# Designing a minibinder for a Ligilactobacillus diphosphokinase

The target is 2-amino-4-hydroxy-6-hydroxymethyldihydropteridine diphosphokinase from Ligilactobacillus.

Target sequence: MKEINIVYLSLGTNLGNKVLNLKKIIKAFEDDPQIEILKKSSVFETSPVGGIEQDNFYNMVIKICTTYSPNELLKVIHLIEKQLKRIRNIRWGPRTADIDMLTFNNQEISTSCLKIPHPEMLNRLFVLKPLLEITHSAFYSYEKLKQAEKKILQNDDQKIINKGALK

Starting binder: DNEILKELIDEGYSPRTISYIYYLFKLKKAFLELIKKIKSPELRKKAKEKFLKAKKELGKMNPQEQKDFYKEQKKKIEEEIKKLQ

Predicted structure:
Amino acid sequence: MKEINIVYLSLGTNLGNKVLNLKKIIKAFEDDPQIEILKKSSVFETSPVGGIEQDNFYNMVIKICTTYSPNELLKVIHLIEKQLKRIRNIRWGPRTADIDMLTFNNQEISTSCLKIPHPEMLNRLFVLKPLLEITHSAFYSYEKLKQAEKKILQNDDQKIINKGALK
Amino acid sequence: DNEILKELIDEGYSPRTISYIYYLFKLKKAFLELIKKIKSPELRKKAKEKFLKAKKELGKMNPQEQKDFYKEQKKKIEEEIKKLQ
């Protein structure tokens, strides 16, 4: 039997019908026979960094189990992102679908194509909030996640609004 | 493999849920083998619908029922594959 892996993914979108975009990403994963979604966070709305000309992001985190290797899963992610980009016009170099692999089991991976844990995981409130919502004290680095969130809330003006479950 | 399932136990997933994941992936593999052999897009869609119904049923079962259900479904899938050959 192929190895079953636990993966946390960050999903984001700031273009078009954001709820619909997240639903399409979820459906693409649900339709994959090698992927099963175990948990979905609430959807969080965040302001884009560096400008008001971009629309706000909707972000969420999902926990999946999969028989894909890290590189195979990365290929699946890239395919989903391309498919959703093709449905959108490319007017804004953005973000119909942004899918980031946050963790893959408790592995550390550092290749030219993939860095796990994701290097910005501890720096982004739009990752930390939904990730903390669906993790627990046994999760790898749970205390680091809580400390990073506390630091951002004290020292950084990242704004975030909980929009509730993806409907 | 057993290490990842052990991690799910440590996270507090019930034996029923862990058994569900185990048999779900075995069922997915069997259905994927069938779907690959179906040429008609309409029949592929019907096979995917059958998988989704089977998944829902599996989720309602205890571990022994899940095992028996998987055996029954795999047998039906193997029979369907023989008809396509």
């Amino acid at each position: 039997m192929k190895e079953i892996n636990i993966v946390y993914l960050s999903l984001g979108t700031n273009l078009g019908n954001k709820v619909l975009n997240l639903k399409k990403i979820i459906k693409a994963f649900e339709d994959d026979p090698q992927i099963e979604i175990l948990k979905k966070s609430s959807v969080f709305e965040t302001s884009p960094v560096g400008g008001i000309e971009q629309d706000n992001f909707y972000n969420m985190v999902i926990k999946i189990c999969t028989t894909y290797s890290p590189n195979e899963l990365l290929k699946v992610i890239h395919l989903i992102e391309k498919q959703l980009k093709r449905i959108r016009n490319i007017r804004w170099g953005p973000r119909t679908a942004d899918i980031d692999m946050l963790t893959f089991n408790n592995q550390e991976i550092s290749t030219s194509c993939l860095k796990i844990p994701h290097p910005e995981m501890l720096n982004r409130l739009f990752v930390l909030k939904p990730l903390l919502e669906i993790t627990h004290s046994a999760f790898y680095s749970y205390e680091k996640l809580k400390q990073a969130e506390k630091k951002i809330l004290q020292n950084d003006d990242q704004k975030i609004i909980n929009k509730g479950a993806l409907k | 493999d057993n290490e990842i399932l052990k991690e799910l136990i440590d996270e507090g997933y019930s034996p029923r849920t862990i058994s569900y994941i185990y048999y779900l992936f075995k069922l997915k593999k069997a259905f994927l083998e069938l779907i690959k052999k179906i040429k008609s897009p309409e029949l592929r869609k019907k096979a995917k619908e059958k998988f989704l119904k089977a998944k829902k049923e599996l989720g309602k079962m205890n571990p022994q029922e899940q095992k028996d259900f998987y055996k029954e479904q795999k047998k039906k899938i193997e029979e369907e594959i023989k008809k396509l050959q």

All structures and binding effects described here are computed, and none has been measured.

## 1. Leu8 to Ile

Problem: How does the starting binder fare with Leu8 to Ile, in its first helix?

Solution: The change is predicted to weaken binding. Leu8 rests against the target's Ile6, whereas the mutant has no reliable docked position. Isoleucine is just as hydrophobic but branches nearer the backbone, so shape may matter here. The starting binder remains the incumbent, the best design so far.

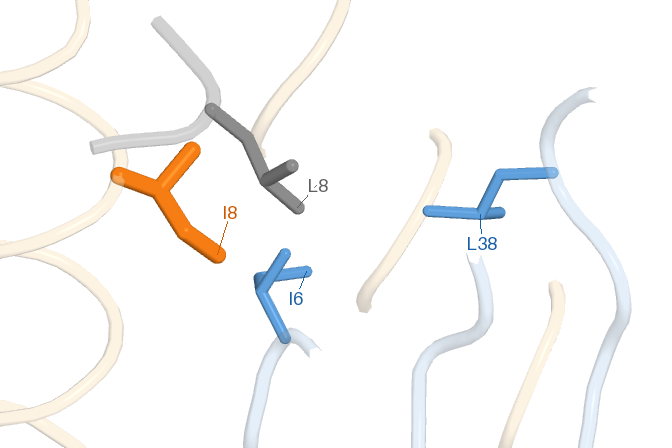
Leu8 to Ile beside target Ile6 and Leu38, with the old side chain gray, the new one orange and target residues blue. These views use one predicted model apiece and draw its polar contacts as dashes; the description keeps to bonds found in a majority of the models.

## 2. Asp10 to Ala

Problem: What follows from Asp10 to Ala, also in the first helix?

Solution: Predicted binding is stronger, and the mutant becomes the incumbent. Asp10 has no lasting contact with the target, and alanine only grazes the target's Ala138. The contacts explain little, though alanine's preference for helices may help.

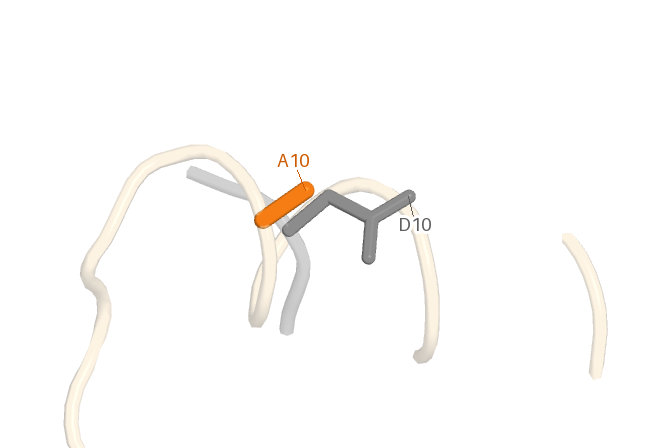
Asp10 to Ala, with no target residue near enough to draw.

## 3. Lys28 to Leu and Leu52 to Phe

Problem: What happens when Lys28 to Leu in the second helix is paired with Leu52 to Phe in the third?

Solution: The mutant is predicted to bind much more tightly, and both changes are kept. Lys28 touches the target's Pro33, hydrogen-bonds to the backbone of Pro33 and Ile35, and forms a salt bridge with Glu36. Leucine gives up those polar bonds and lies against target Pro33 and Gln34.

Phe52 covers target Asp31, Asp32 and Pro33, where Leu52 has no steady contact. The binder's Lys48 also reaches that proline, and its Leu8 meets target Leu38. Enclosing the proline ring in nonpolar groups plausibly drives the gain, but this mutant cannot divide the credit.

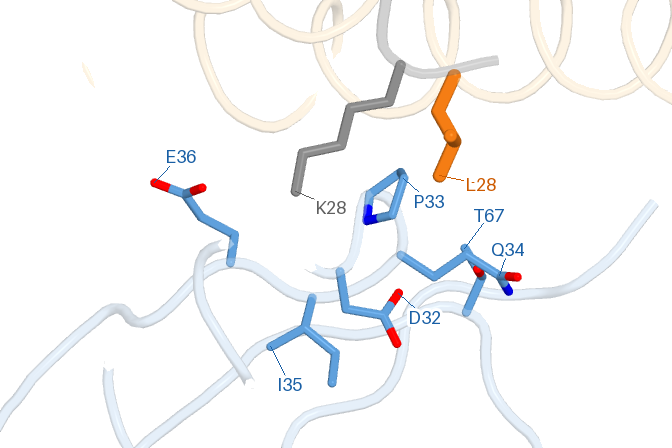
Lys28 to Leu beside the target stretch from Asp32 to Glu36, and Thr67.

## 4. Tyr13 to Lys and Ile21 to Phe

Problem: How do Tyr13 to Lys, in the loop after the first helix, and Ile21 to Phe, in the second helix, affect the design?

Solution: This mutant ranks worse, so the incumbent stays. Tyr13 leans on the target's Lys39 and hydrogen-bonds to its Lys63. Lysine does neither, and a positive charge seems ill suited to those neighbors. Phe21 keeps isoleucine's contact with target Leu38 and adds Glu36, but the binder's Leu8 loses target Ile6 and Leu38. New salt bridges from binder Glu7 and Glu11 to the two target lysines evidently do not compensate.

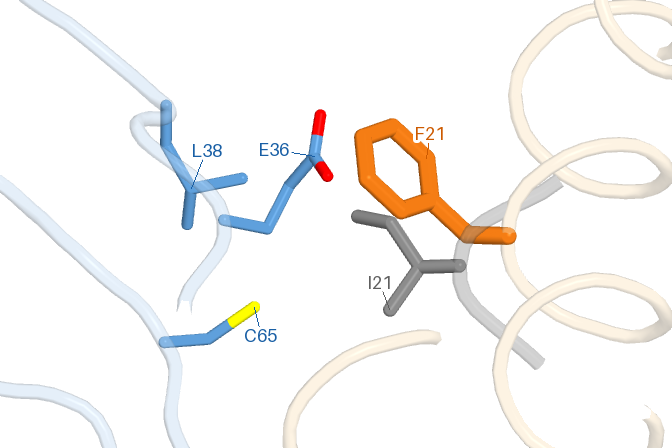
Ile21 to Phe near target Glu36, Leu38 and Cys65.

## 5. Lys29 to Leu and Phe52 to Arg

Problem: What is the effect of Lys29 to Leu, in the second helix, together with Phe52 to Arg?

Solution: Predicted binding is far weaker, and neither change is kept. Lys29 lies against the target's Met1, while leucine only brushes its Lys2. Arg52 hardly reaches target Asp31 and gives up the phenyl ring's cover of Asp31 through Pro33. Both positions lose packing, which probably outweighs new hydrogen bonds from binder Tyr20 and Lys55.

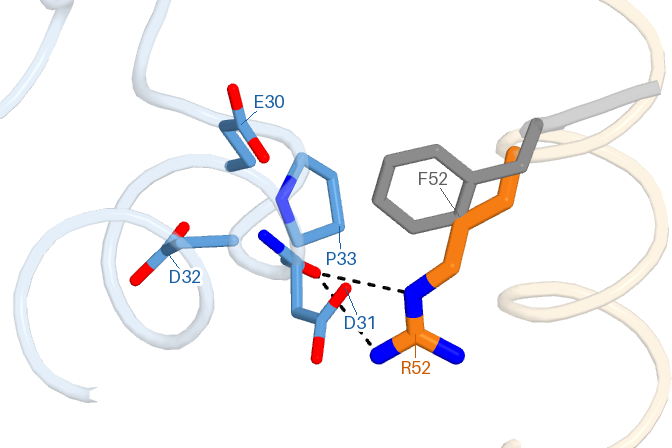
Phe52 to Arg beside target Glu30, Asp31, Asp32 and Pro33.

## 6. Glu7 to Gln and Lys29 to Glu

Problem: How does the design respond to Glu7 to Gln, in the first helix, with Lys29 to Glu?

Solution: The pair is predicted to strengthen binding and is carried forward. Position 7 only skims the target's Asn106 with either side chain. Glu29 preserves lysine's packing on target Met1 and adds a hydrogen bond to its backbone, and the binder's Tyr22 also settles against Met1. A carboxylate may suit the start of the target chain, although neither change is tested alone.

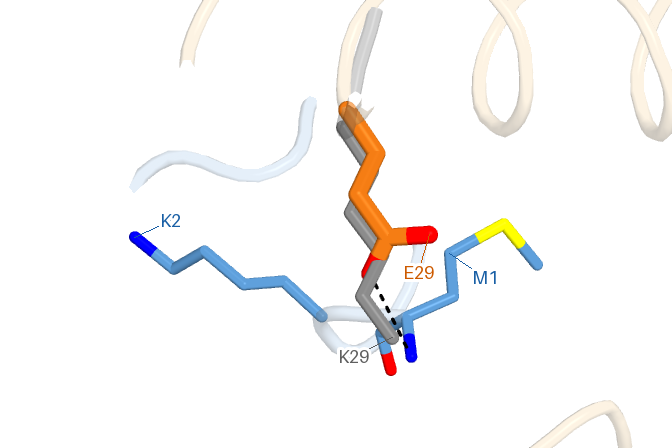
Lys29 to Glu next to target Met1 and Lys2.

## 7. Leu28 to Lys

Problem: What does Leu28 to Lys, which restores the starting residue, do on its own?

Solution: The mutant is expected to be a much weaker binder, so Leu28 stays. Lysine regains its backbone hydrogen bonds to target Pro33 and Ile35 and its salt bridge with Glu36, but lacks leucine's contact with Gln34. Binder Leu8, Tyr20 and Lys48 also lose packing.

This isolates leucine's value at position 28. A likely reason is that the polar bonds do not repay the cost of pulling a charged group out of water.

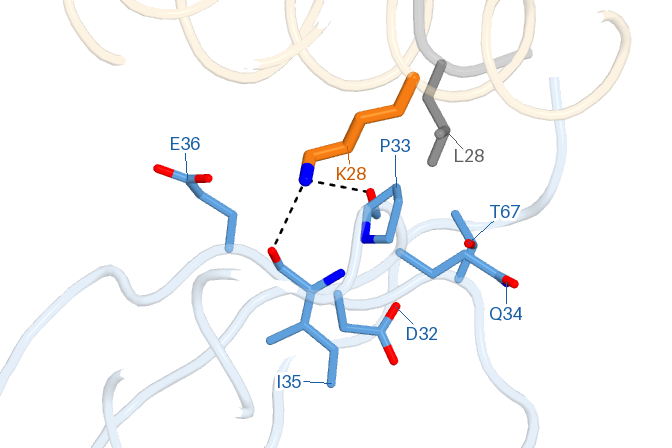
Leu28 to Lys among target Pro33, Gln34, Ile35 and Glu36.

## 8. Ile4 to Ala and Ala30 to Tyr

Problem: What comes of changing the binder's Ile4 to Ala, in the first helix, and Ala30 to Tyr, in the second?

Solution: The mutant ranks better and takes over as incumbent. Alanine still touches the target's Ile4 and Ile6, though no longer its Asn105, and binder Gln7 now rests on target Ile6. Position 30 makes no steady contact before or after. The smaller residue at position 4 may let the helix sit closer, but an indirect effect of Tyr30 is also possible.

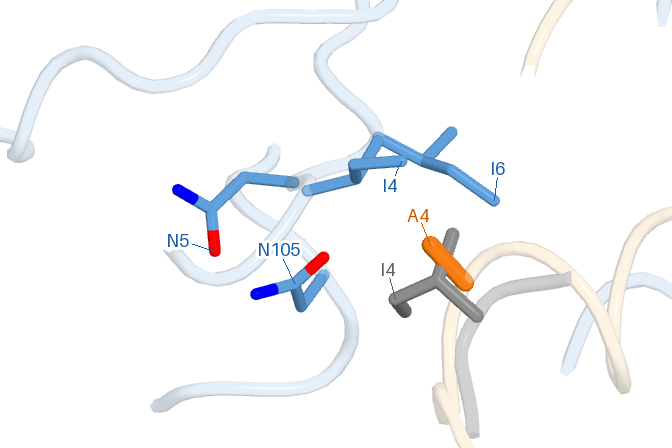
Binder Ile4 to Ala near target Ile4, Asn5, Ile6 and Asn105.

## 9. Phe25 to Thr and Phe52 to Lys

Problem: Where does Phe25 to Thr, in the second helix, combined with Phe52 to Lys, leave the design?

Solution: It is predicted to bind more weakly, and the incumbent stands. Phe25 spans the target's Ile4, Glu36, Cys65, Thr66 and Thr67, while threonine reaches only Met1 and Ile4. Lys52 trades packing on target Asp31 and Pro33 for a salt bridge with Asp31, and comes near the like charge of target Lys27. Binder Lys48 loses its hold on the same loop, and binder Ile21 slips from target Leu38 to Cys65. Either change could be responsible.

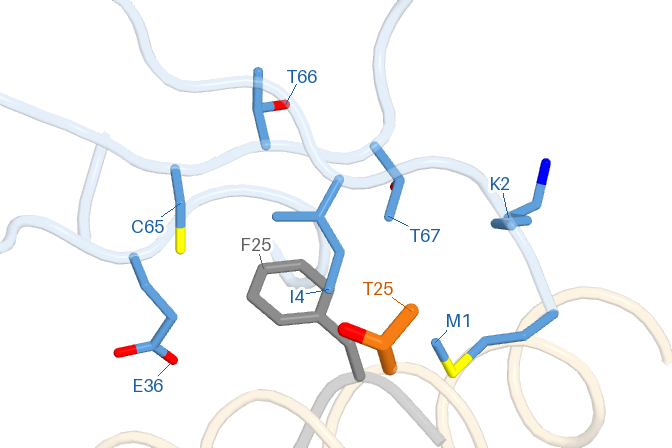
Phe25 to Thr with target Met1, Ile4, Glu36 and Cys65 through Thr67.

## 10. Tyr22 to Ile and Phe25 to Glu

Problem: What results from Tyr22 to Ile and Phe25 to Glu, both in the second helix?

Solution: The mutant ranks far worse and is set aside. No trustworthy complex emerges, so its contacts are unknown. The changes remove the ring lying on target Met1 and put a negative charge where Phe25 packs beside target Glu36. Repulsion and burial of that charge are plausible causes.

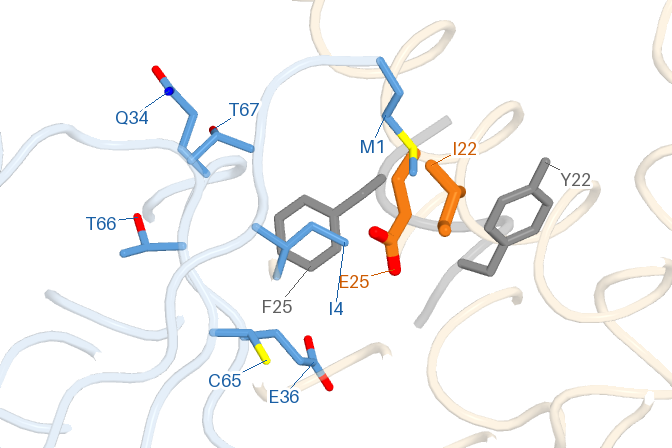
Phe25 to Glu and Tyr22 to Ile, laid onto the incumbent's pose near target Met1, Ile4, Glu36 and Cys65.

## 11. Tyr20 to Phe and Lys55 to Gly

Problem: How does the binder fare with Tyr20 to Phe in the second helix and Lys55 to Gly in the third?

Solution: Predicted binding is essentially unchanged, and the incumbent is retained. Phe20 still packs against the target's Glu36 but cannot make tyrosine's hydrogen bond to it, and glycine drops the salt bridge from Lys55 to the same residue. Binder Ile21 gains contact with target Cys65. These polar bonds appear to add little, perhaps because water serves Glu36 about as well.

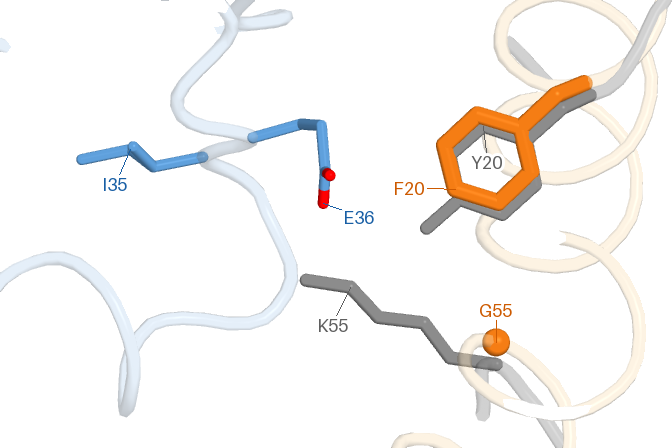
Tyr20 to Phe and Lys55 to Gly beside target Ile35 and Glu36.

## 12. Phe25 to Tyr

Problem: What does Phe25 to Tyr, which adds a hydroxyl to the ring, do alone?

Solution: It is predicted to weaken binding sharply and is not kept. The binder shifts on the target, Tyr25 holds none of phenylalanine's contacts, and binder Gln7 leaves target Ile6. The site around target Cys65 and Thr67 seems to lack room, or a bonding partner, for the hydroxyl.

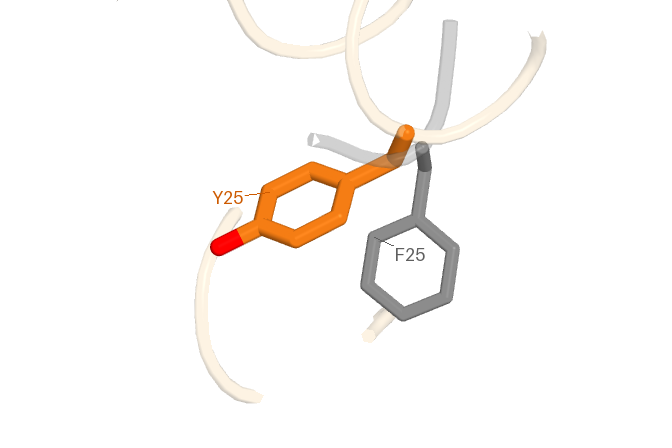
Phe25 to Tyr, with the old binder laid onto the new pose and no target residue close enough to draw.

## 13. Gln7 to Glu and Ile21 to Phe

Problem: What happens when Gln7 to Glu accompanies Ile21 to Phe?

Solution: Predicted binding is weaker, leaving the incumbent in place. Gln7 packs on the target's Ile6, which glutamate scarcely touches. Phe21 again adds target Glu36 to its Leu38 contact. Binder Glu11 gains a hydrogen bond to target His136, but binder Tyr20 loses Glu36 and Tyr13 loses its bond to Lys63. Both mutants carrying Phe21 disturb other contacts, which suggests crowding, though each includes another change.

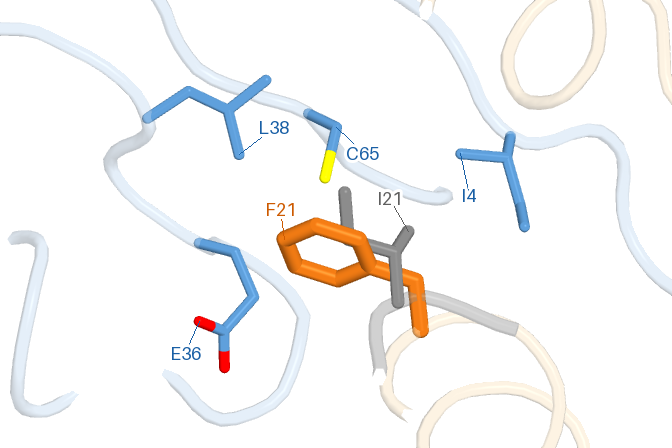
Ile21 to Phe among target Ile4, Glu36, Leu38 and Cys65.

## 14. Leu5 to Asn and Phe25 to Trp

Problem: What is the outcome of Leu5 to Asn, in the first helix, with Phe25 to Trp?

Solution: This mutant is expected to be a far weaker binder, and both changes are dropped. Polar Asn5 loses leucine's contact with the target's Ile4. Trp25 keeps most of phenylalanine's partners, exchanging target Glu36 for Gln34 and Ile35. Meanwhile, binder Leu8 parts from target Leu38, and Tyr20 loses its hydrogen bond to Glu36. The larger ring may wedge the surfaces apart, or the loss of Leu5 may dominate.

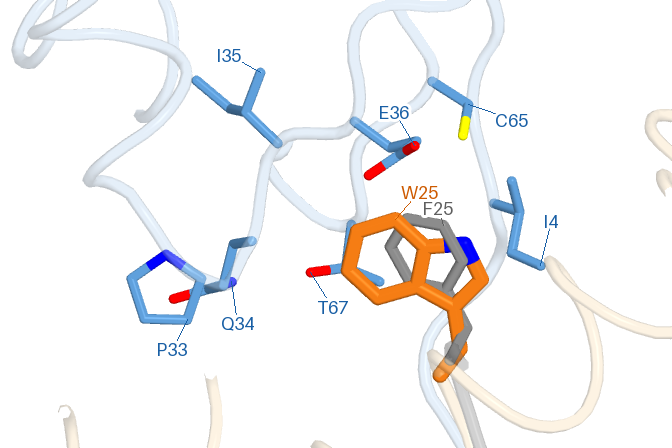
Phe25 to Trp near target Ile4, Gln34, Ile35, Cys65 and Thr67.

## 15. Phe25 to Val

Problem: How does the single change Phe25 to Val compare with the incumbent?

Solution: It ranks about the same, so Phe25 stays. Valine touches target Met1, Ile4 and Thr67, giving up Glu36, Cys65 and Thr66. Binder Leu28 picks up target Thr67, and Glu29 and Leu32 reach target Lys2, while Gln7 and Ile21 lose target Ile6 and Leu38. Position 25 evidently does not require a ring, perhaps because neighbors can repack around a smaller nonpolar side chain.

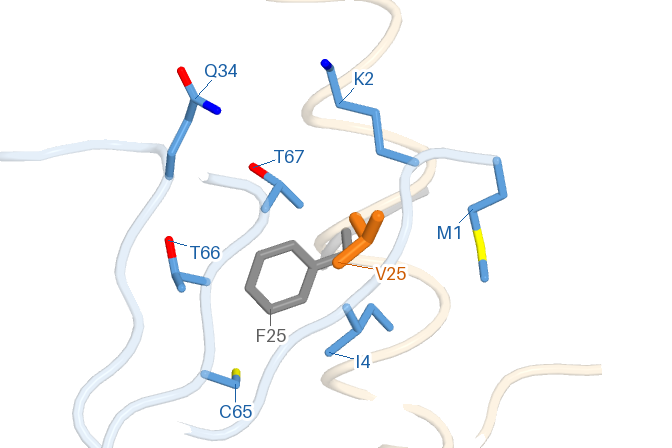
Phe25 to Val with target Met1, Ile4, Cys65 and Thr67.

## 16. Tyr22 to Thr and Lys55 to His

Problem: What do Tyr22 to Thr and Lys55 to His do together?

Solution: They are predicted to weaken binding and are not adopted. Threonine makes only glancing contact with the target's Met1, on which tyrosine rests. His55 replaces the salt bridge to target Glu36 with a hydrogen bond. Since mutant 11 loses that bridge at little apparent cost, the missing Tyr22 ring is the likelier cause.

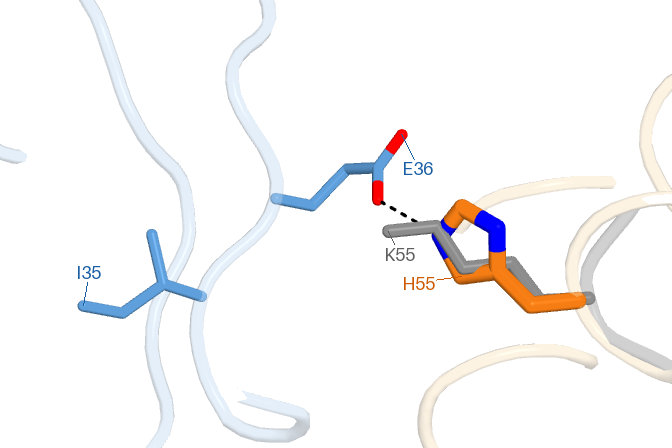
Lys55 to His beside target Ile35 and Glu36.

## 17. Phe52 to Asn

Problem: What is the effect of Phe52 to Asn alone?

Solution: The mutant is predicted to bind more weakly, and Phe52 is retained. The ring covers target Asp31 and Pro33, whereas asparagine only brushes Asp31. A new hydrogen bond from binder Lys55 to the backbone of target Ile35 does not make up the difference. Together with the arginine and lysine mutants, this suggests that the loop favors a broad nonpolar face despite its acidic residues.

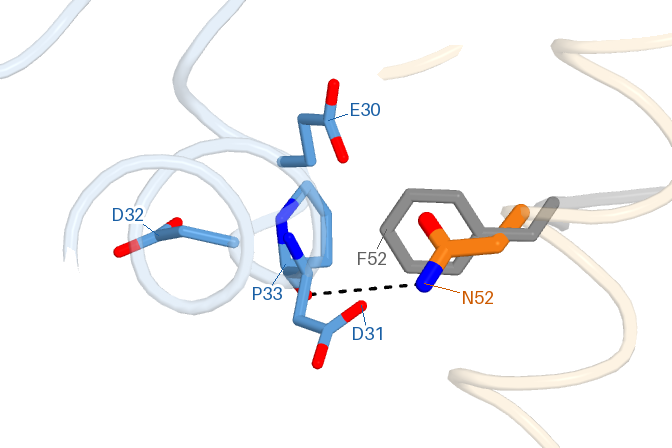
Phe52 to Asn next to target Glu30 through Pro33.

## What this target wants from a binder

The best design overall is mutant 8, which has a confidently modelled interface and ranks far better than the start. It carries Ile4 to Ala, Glu7 to Gln, Asp10 to Ala, Lys28 to Leu, Lys29 to Glu, Ala30 to Tyr and Leu52 to Phe.

Final binder: DNEALKQLIAEGYSPRTISYIYYLFKLLEYFLELIKKIKSPELRKKAKEKFFKAKKELGKMNPQEQKDFYKEQKKKIEEEIKKLQ

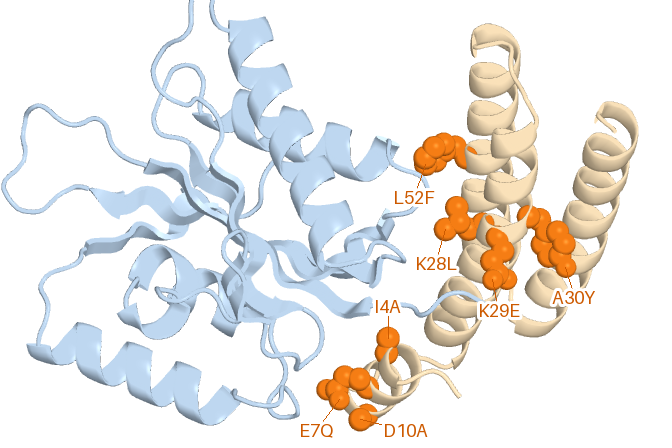
The whole final complex, with the target pale blue, the binder pale orange and side chains that differ from the start as orange spheres.

The predictions favor nonpolar cover around the target's Pro33. Binder Leu28 and Phe52 are each supported by a single-change mutant, and Phe31, Phe51 and Lys48 complete that cluster. Binder position 25, facing target Ile4 and Cys65 through Thr67, favors a nonpolar side chain no larger than phenylalanine, with valine doing about as well. Leucine is preferred over isoleucine at binder position 8, against target Ile6 and Leu38.

Evidence from paired changes is less certain. It favors binder Ala4, Leu5 and Gln7 along target Ile4 and Ile6, Ile21 on target Leu38, and Tyr13 by target Lys39 and Lys63. At target Met1, it favors binder Tyr22 and Glu29.

The predictions argue against lysine at binder position 28, polar or charged residues at 52, tyrosine at 25, and probably also glutamate or tryptophan at 25 and phenylalanine at 21. Polar bonds to target Glu36 appear dispensable, and trading close packing for a salt bridge is consistently disfavored in these models.